# Mutating a nanobody against MotB

The target is the flagellar motor protein MotB from Burkholderia.

Target sequence: MMATIGRTIAASVPGAYVQVVGYTDNVPAGAISRGNNQALSEARAREVARIFAAAGVPMQNISATGQGDADPLADNGTAPGRSRNRRVEVTVSN

Starting nanobody, numbered sequentially rather than by an antibody scheme: QVKLEESGGGSVQTGGSLRLTCAASGRTSSIDPMGWFRQAPGKEREFVSGIDSSGDLIGYADSVKGRFTISRDNAKNTVDLQMNSLKPEDTAIYYCAAPGPRNRQMRRDRAEYWGQGTQVTVSS

Modelled complex:
């Protein structure tokens, strides 16, 4: 799915700037720390950035950052809500 | 809070090689990606190459592809630019640069941290 999005950006919006922001739910990654959720969200964003670069988006036009468990979309108290919060948000501008 | 220092610049003849090193110090855990810009006389700074913290996301300007190789050593907080097959048009001040934490595109207008620059001169 992300590879197709990357190819579309590269082909249809040449010169586009792409911002990729990763998120987690509020469950600590590993035993204890919100710092682990920050690192996990960063890693999610970098993985999507790699897919976009491989699909033809110039590396210099991609920003990959993580926000940990910030800005939940849904209720972290439920499994479906947590699943929706574990996400990557992509913004394309030109 | 982040300091970038370049080394390795100098003068070489056409066809020569140089290796630039950028050393990062300070709050280096927030620096990702890192890379190089250059500014030739009378020109604007332009992107040369960038590399992310994993080493897997690498970019090059078209003018240097196949001649320049970027690499990163996270244990030393350094990024190297190996410049082979140098041409007079590669003459420039080379700057190490990194974006800020909120937007990490390697763009001239997004880079928040800049080194002082190191001169590379390529003679015919």
């Amino acid at each position: 799915m992300m590879a197709t999005i990357g190819r579309t950006i590269a082909a249809s919006v040449p010169g586009a700037y792409v911002q990729v922001v990763g998120y987690t739910d509020n469950v600590p990654a590993g035993a204890i720390s919100r710092g682990n959720n920050q690192a996990l969200s960063e890693a999610r964003a970098r993985e999507v950035a790699r897919i976009f670069a491989a699909a033809g988006v110039p590396m210099q036009n991609i920003s990959a950052t993580g926000q940990g468990d910030a800005d939940p979309l849904a209720d972290n108290g439920t499994a479906p809500g947590r699943s929706r919060n574990r996400r990557v948000e992509v913004t394309v501008s030109n | 809070q982040v300091k970038l220092e370049e080394s390795g610049g100098g003068s070489v003849q056409t066809g020569g090689s140089l290796r630039l090193t950028c050393a990062a110090s300070g709050r280096t855990s927030s620096i990702d990606p890192m890379g190089w810009f250059r500014q030739a006389p009378g020109k604007e700074r332009e992107f040369v190459s960038g590399i992310d913290s994993s080493g897997d996301l690498i970019g090059y300007a078209d003018s240097v592809k196949g001649r320049f190789t970027i690499s990163r050593d996270n244990a030393k907080n350094t990024v190297d630019l190996q410049m082979n097959s140098l041409k007079p048009e590669d003459t420039a001040i080379y700057y190490c640069a990194a974006p800020g934490p909120r937007n990490r595109q390697m763009r001239r207008d997004r880079a928040e941290y800049w080194g002082q620059g190191t001169q590379v001169t390529v003679s015919s």

All structures and binding changes here are computational predictions, not laboratory observations.

## Variant 1

Four nanobody residues change: proline 33 to leucine in CDR1, leucine 57 to phenylalanine in CDR2, and arginine 104 to leucine and methionine 106 to phenylalanine in CDR3. Predicted affinity is far lower than for the starting design, our first reference.

Originally, Pro33 and Leu57 rest against MotB's Met59, Met106 against its Gln60, and Arg104 forms a salt bridge with its Glu42. The variant has no reliable placement, and no single mutation can be blamed.

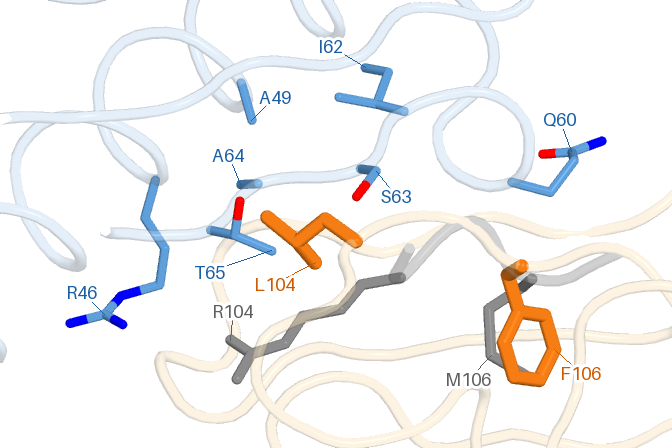
Arginine 104 to leucine and methionine 106 to phenylalanine, overlaid on the reference pose, with old side chains gray, new ones orange and target residues, including Gln60 and Ser63, blue. In every panel, a dashed line is a polar contact in that particular model; the text follows the consensus of the predictions, so the two can differ.

## Variant 2

Mutating arginine 104 to glycine, alone, greatly reduces predicted binding. Besides pairing with target Glu42, the arginine lies against Ser63 and Thr65 on a MotB strand. The resulting complex is uncertain, but glycine offers neither charge nor side-chain packing, and may also loosen the loop.

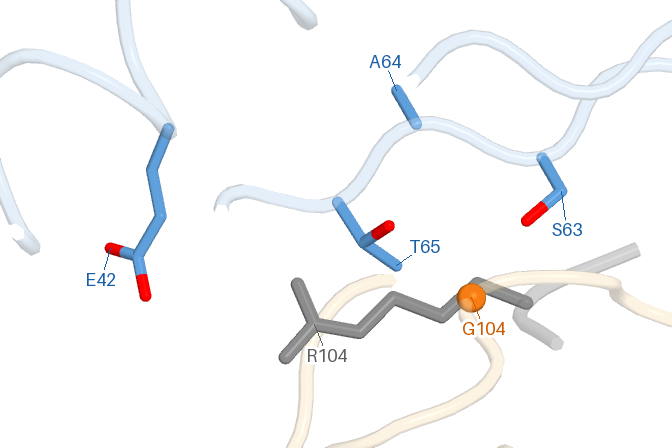
Arginine 104 to glycine, beside target Glu42, Ser63, Ala64 and Thr65.

## Variant 3

Changing glutamine 105 to phenylalanine in CDR3 improves predicted binding, making this the reference.

The glutamine sits among target Tyr17, Asn61, Ile62 and Ser63, hydrogen bonding to MotB's backbone at Val18 and Asn61. Phenylalanine keeps those neighbours and also packs against Val18. Its broad ring apparently fits this strand surface well enough to outweigh losing those bonds, along with a backbone bond between nanobody Met106 and target Gln60.

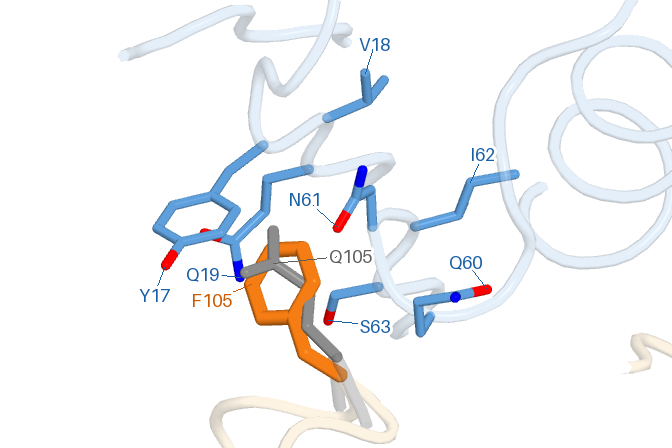
Glutamine 105 to phenylalanine, among target Tyr17, Val18, Asn61, Ile62 and Ser63.

## Variant 4

Isoleucine 51 to phenylalanine and serine 53 to glutamine in CDR2 accompany phenylalanine 105 to glutamate and methionine 106 to serine. Predicted binding is sharply reduced.

No trustworthy complex emerges. The original CDR2 residues only graze MotB, so likelier causes are putting a charge in place of the Phe105 ring and shortening Met106, which leans on target Gln60.

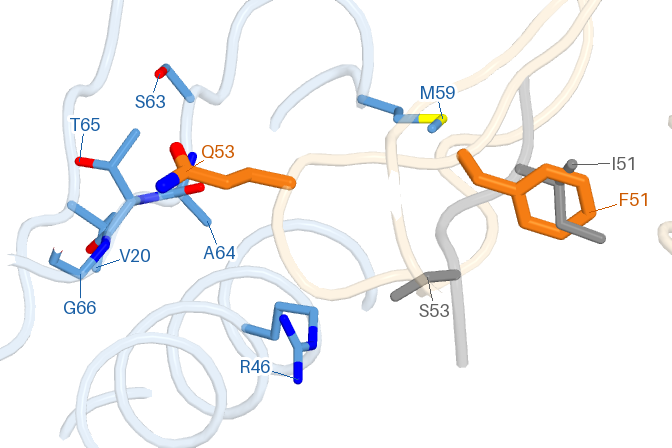
Serine 53 to glutamine and isoleucine 51 to phenylalanine, overlaid on the reference pose near target Arg46 and Met59.

## Variant 5

With serine 54 to alanine and glycine 55 to glutamate in CDR2, plus asparagine 103 to glutamine in CDR3, predicted affinity is higher. All three carry forward.

Their own contacts explain little: Ala54 now brushes target Arg46, Glu55 finds no steady partner, and position 103 stays peripheral. The benefit may be indirect, since Leu57 gains packing with target Ala49, Phe105 reaches target Gln19, and Arg104 adds a hydrogen bond to MotB's Ala64 backbone.

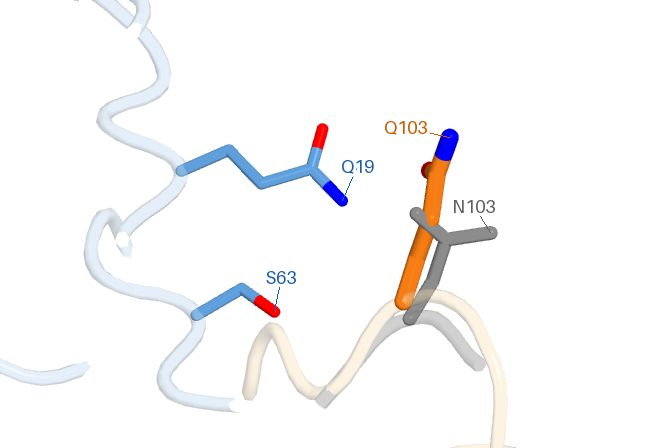
Asparagine 103 to glutamine, near target Gln19 and Ser63.

## Variant 6

This variant combines aspartate 32 to tyrosine and proline 33 to asparagine in CDR1 with arginine 102 to serine and alanine 111 to isoleucine in CDR3. Predicted binding is improved, and it becomes the reference.

Asp32, initially salt-bridged to target Arg46, only skims it by now, and Tyr32 skims target Glu42 instead. Asn33 meets target Met59 more lightly than proline, while position 102 stays marginal and 111 has no lasting contact. Nanobody Arg107 trades a hydrogen bond with target Tyr17 for one with the Gly15 backbone. That shift may help, but the cause is unclear.

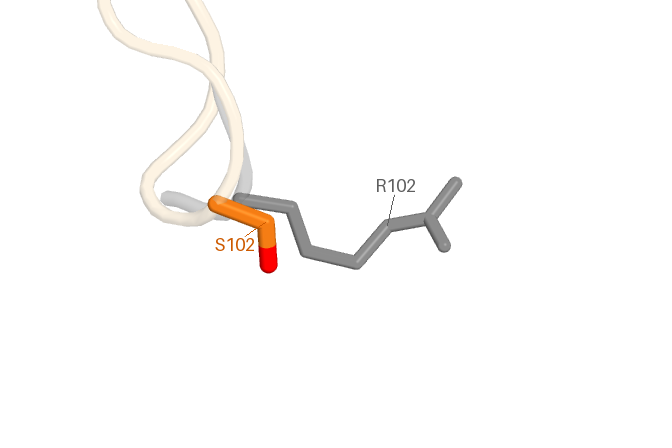
Arginine 102 to serine, with no target residue close enough to draw.

## Variant 7

CDR2 takes glycine 50 to leucine, leucine 57 to proline and glycine 59 to aspartate, alongside phenylalanine 105 to leucine. The result is much lower predicted affinity.

In the reference, all three CDR2 positions border target Met59. Replacing the glycines could crowd it, proline could distort the backbone, and Leu105 lacks a flat ring. Without a dependable structure, these remain possibilities.

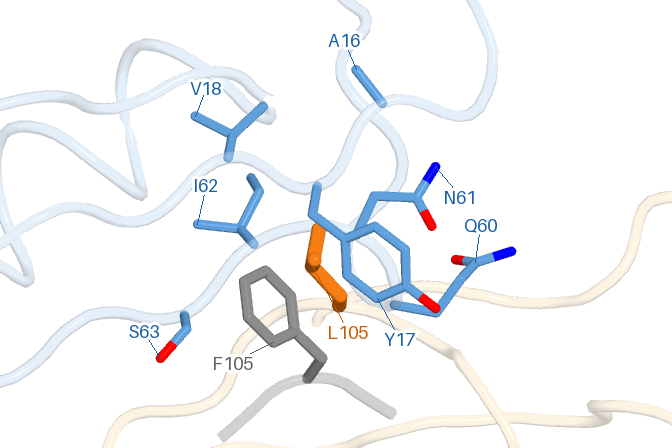
Phenylalanine 105 to leucine, overlaid on the reference pose near target Tyr17, Val18 and Asn61.

## Variant 8

Within CDR3, serine 102 to arginine, phenylalanine 105 to serine and aspartate 109 to glutamate together reduce predicted binding.

Ser105 retains target Tyr17 and Asn61 but gives up Val18, Gln19, Ile62 and Ser63. Glu109 loses the aspartate's hydrogen bond to target Tyr17, and position 102 remains peripheral. New hydrogen bonds from nanobody Gln103 and Arg107 apparently fail to make up the difference.

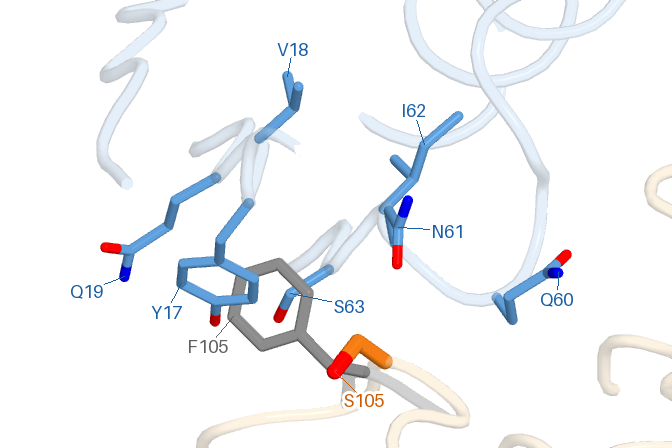
Phenylalanine 105 to serine, facing target Tyr17 through Gln19 and Gln60 through Ser63.

## Variant 9

Leucine 57 to phenylalanine and glycine 59 to leucine in CDR2 join arginine 107 to serine in CDR3. Predicted affinity is far lower.

The nanobody can no longer be placed reliably. Extra bulk may fit poorly around target Met59, while serine is probably too short to reproduce Arg107's hydrogen bonds to target Gly15 and Asn61.

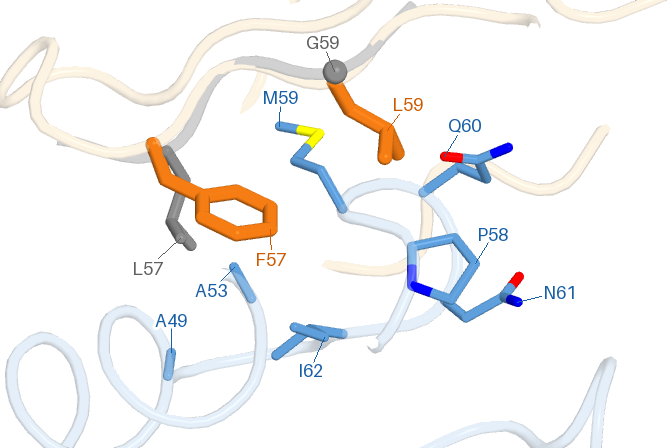
Leucine 57 to phenylalanine and glycine 59 to leucine, overlaid on the reference pose near target Ala49 and Met59.

## Variant 10

On its own, arginine 107 to serine lowers predicted affinity. Serine still touches target Tyr17, but loses the hydrogen bonds to MotB's Gly15 and Asn61 and the packing on its Gln60. Nanobody Arg110 also leaves Tyr17. Arginine's reach seems useful, and the steeper drop in variant 9 suggests that the CDR2 mutations there add their own cost.

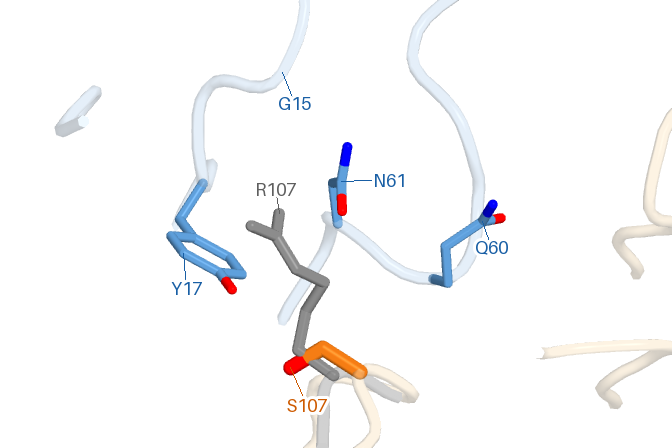
Arginine 107 to serine, with target Gly15, Tyr17, Gln60 and Asn61.

## Variant 11

After isoleucine 58 to glutamate and glycine 59 to serine in CDR2, with arginine 110 to isoleucine in CDR3, predicted binding is greatly reduced.

Ile58 and Gly59 lightly contact target Met59, and Arg110 lies against target Tyr17. A charge near the hydrophobic methionine or lost packing on the tyrosine could matter, though the new geometry is too uncertain to tell.

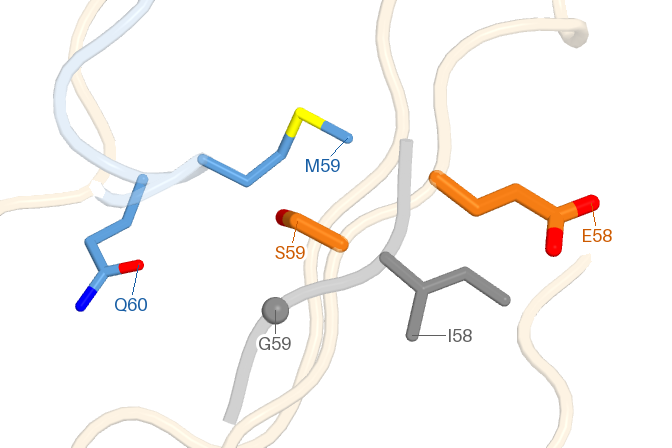
Glycine 59 to serine and isoleucine 58 to glutamate, beside target Met59 and Gln60.

## Variant 12

Mutating serine 102 to lysine leaves predicted binding essentially unchanged, so the reference keeps serine. Both residues only graze target Gln19, Ser63 and Thr65, suggesting that this edge of CDR3 has room for a long, charged side chain but little use for it.

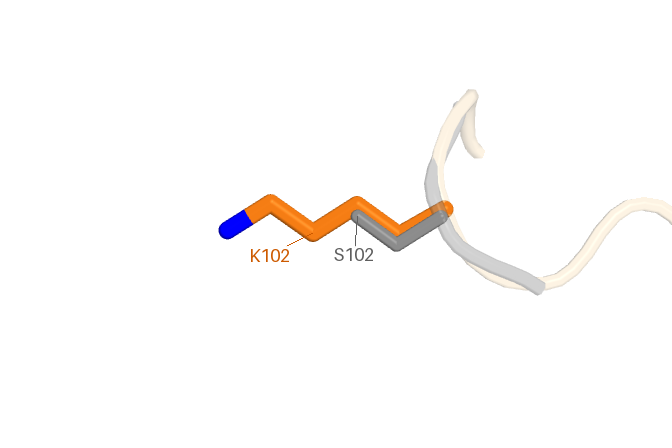
Serine 102 to lysine, with no target residue near enough to show.

## Variant 13

The mutations are leucine 57 to lysine, arginine 104 to lysine and arginine 110 to serine. Predicted affinity is much lower, with no convincing bound arrangement.

Lys104 preserves the charge but lacks arginine's branched, hydrogen-bonding tip. Lys57 brings charge to a position facing hydrophobic target Ala49 and Met59, and Ser110 may fall short of target Tyr17. Any of these could contribute.

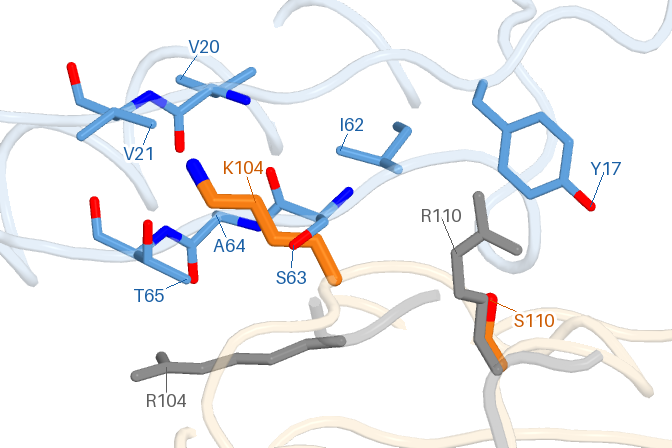
Arginine 104 to lysine and arginine 110 to serine, overlaid on the reference pose near target Tyr17, Ser63 and Ala64.

## Variant 14

Taken alone, phenylalanine 105 to serine strongly reduces predicted binding. Of the ring's packing partners, only target Tyr17 remains, although serine adds a hydrogen bond to MotB's Gln60 backbone. Nanobody Arg104 and Arg107 lose their bonds to target Ser63 and Gly15, respectively, so the ring probably helps position its neighbours.

Variant 8 carries this mutation at a smaller cost, suggesting that its other changes partly compensate.

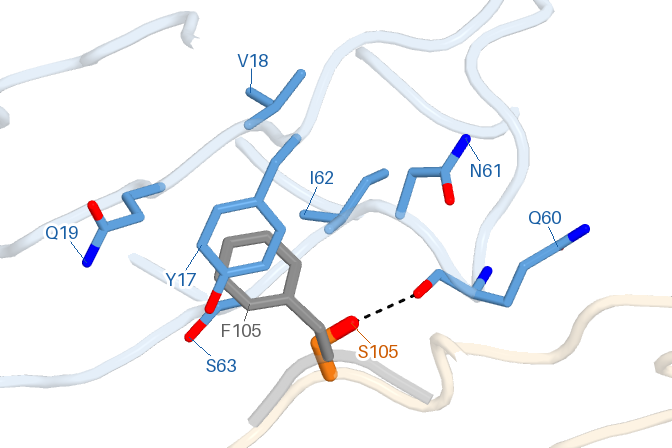
Phenylalanine 105 to serine, among target Tyr17, Val18, Gln60 and Ser63.

## Variant 15

Each CDR receives a mutation: asparagine 33 to phenylalanine, isoleucine 58 to valine and phenylalanine 105 to glutamine. Predicted binding is greatly reduced, and the complex is poorly defined.

Restoring glutamine presumably surrenders the advantage seen in variant 3. Yet the starting design forms a modelled interface with Gln105, so the other changes, both beside target Met59, may also hurt.

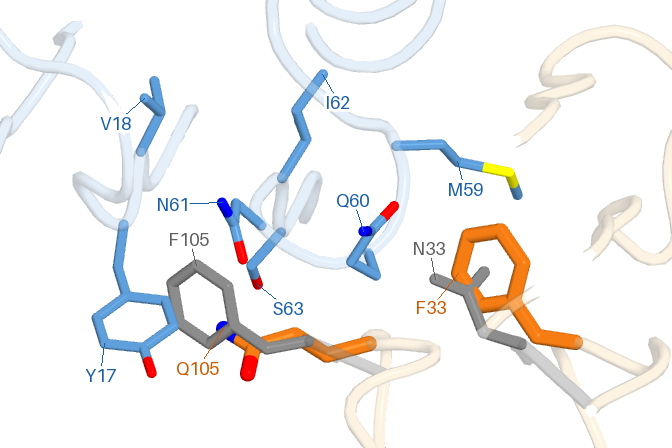
Phenylalanine 105 to glutamine and asparagine 33 to phenylalanine, with target Tyr17, Met59 and Ile62.

## Variant 16

With only arginine 104 to leucine, predicted affinity is far lower. No clear binding geometry survives. Leucine supplies bulk, but its side chain cannot pair with target Glu42 or hydrogen bond to MotB's Ala64 backbone. Since glycine also fares badly, arginine's charge and polar reach are probably what count.

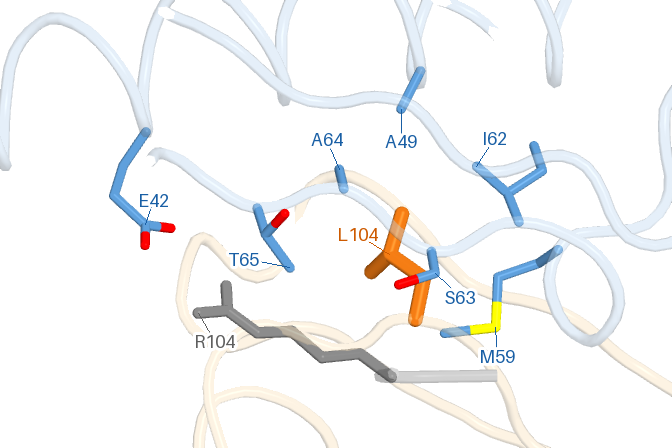
Arginine 104 to leucine, overlaid on the reference pose near target Glu42, Ala64 and Thr65.

## Variant 17

Asparagine 33 to phenylalanine in CDR1 comes with aspartate 52 to serine and isoleucine 58 to arginine in CDR2. Together they sharply reduce predicted binding.

All three original residues just brush target Met59, and the variant's placement is unresolved, so contacts do not explain the drop. Phe33, shared with variant 15, might crowd this area but is never tested alone.

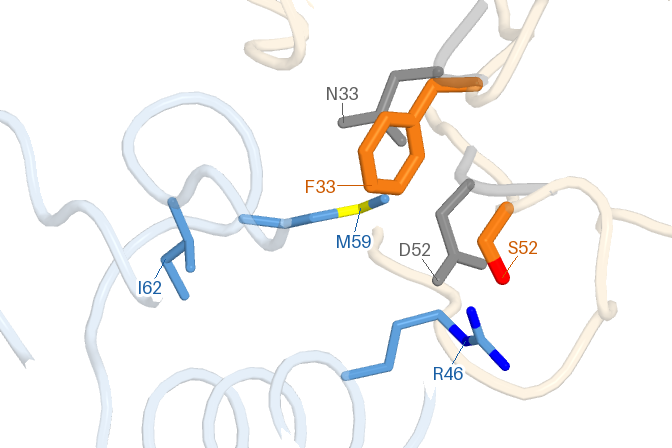
Asparagine 33 to phenylalanine and aspartate 52 to serine, near target Arg46, Met59 and Ile62.

## Variant 18

Leucine 57 to phenylalanine accompanies a run in CDR3: glutamine 103 to serine, arginine 104 to leucine and phenylalanine 105 to proline. Predicted affinity is much lower.

There is no credible complex to inspect. Leu104 is already very costly alone, and proline removes the ring lying across MotB's strands while possibly bending the loop.

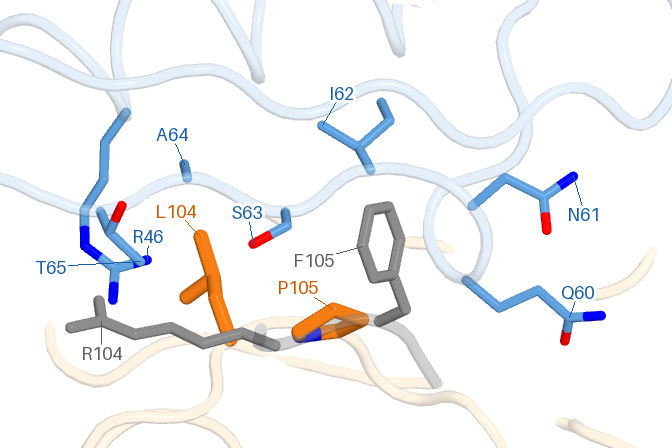
Phenylalanine 105 to proline and arginine 104 to leucine, beside target Gln60 through Thr65.

## What the predictions favor

The best design is variant 6, which includes the mutations from variants 3 and 5. Its predicted affinity is far higher than the starting nanobody's, and its interface is modelled with confidence.

Final sequence: QVKLEESGGGSVQTGGSLRLTCAASGRTSSIYNMGWFRQAPGKEREFVSGIDSAEDLIGYADSVKGRFTISRDNAKNTVDLQMNSLKPEDTAIYYCAAPGPSQRFMRRDRIEYWGQGTQVTVSS

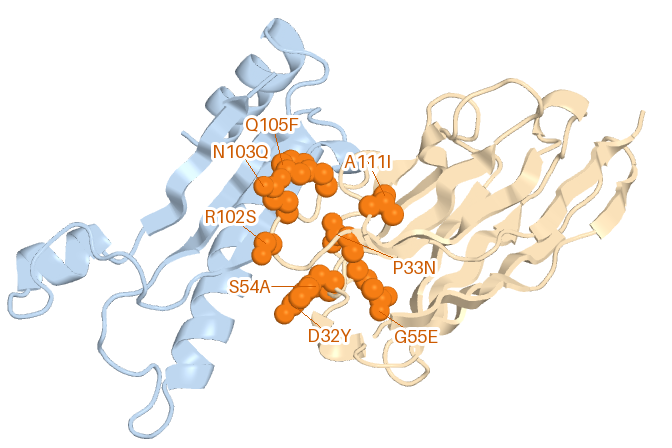
The final complex, with MotB pale blue, the nanobody pale orange and side chains that differ from the start as orange spheres.

The predictions favor a binder anchored by CDR3. Position 104 calls for arginine, linking MotB's helical Glu42 to its strand at Ser63 through Thr65. Position 105 does best with phenylalanine, spanning target Tyr17 through Gln19 and Asn61 through Ser63. At 107, arginine reaches target Gly15 and Asn61 where serine cannot. Nanobody Asp109 and Arg110 add contacts with target Tyr17, while Met106 and framework Phe47 meet target Gln60.

In CDR2, Ala54 rests against target Arg46, and Leu57 covers hydrophobic target Ala49 and Met59. Keeping that leucine and the small glycines at 50 and 59 looks prudent, although the evidence comes only from combined mutations. Position 102 accepts serine or lysine about equally. Above all, the predictions argue against trading Arg104 for a small or nonpolar residue, shrinking Phe105 or shortening Arg107.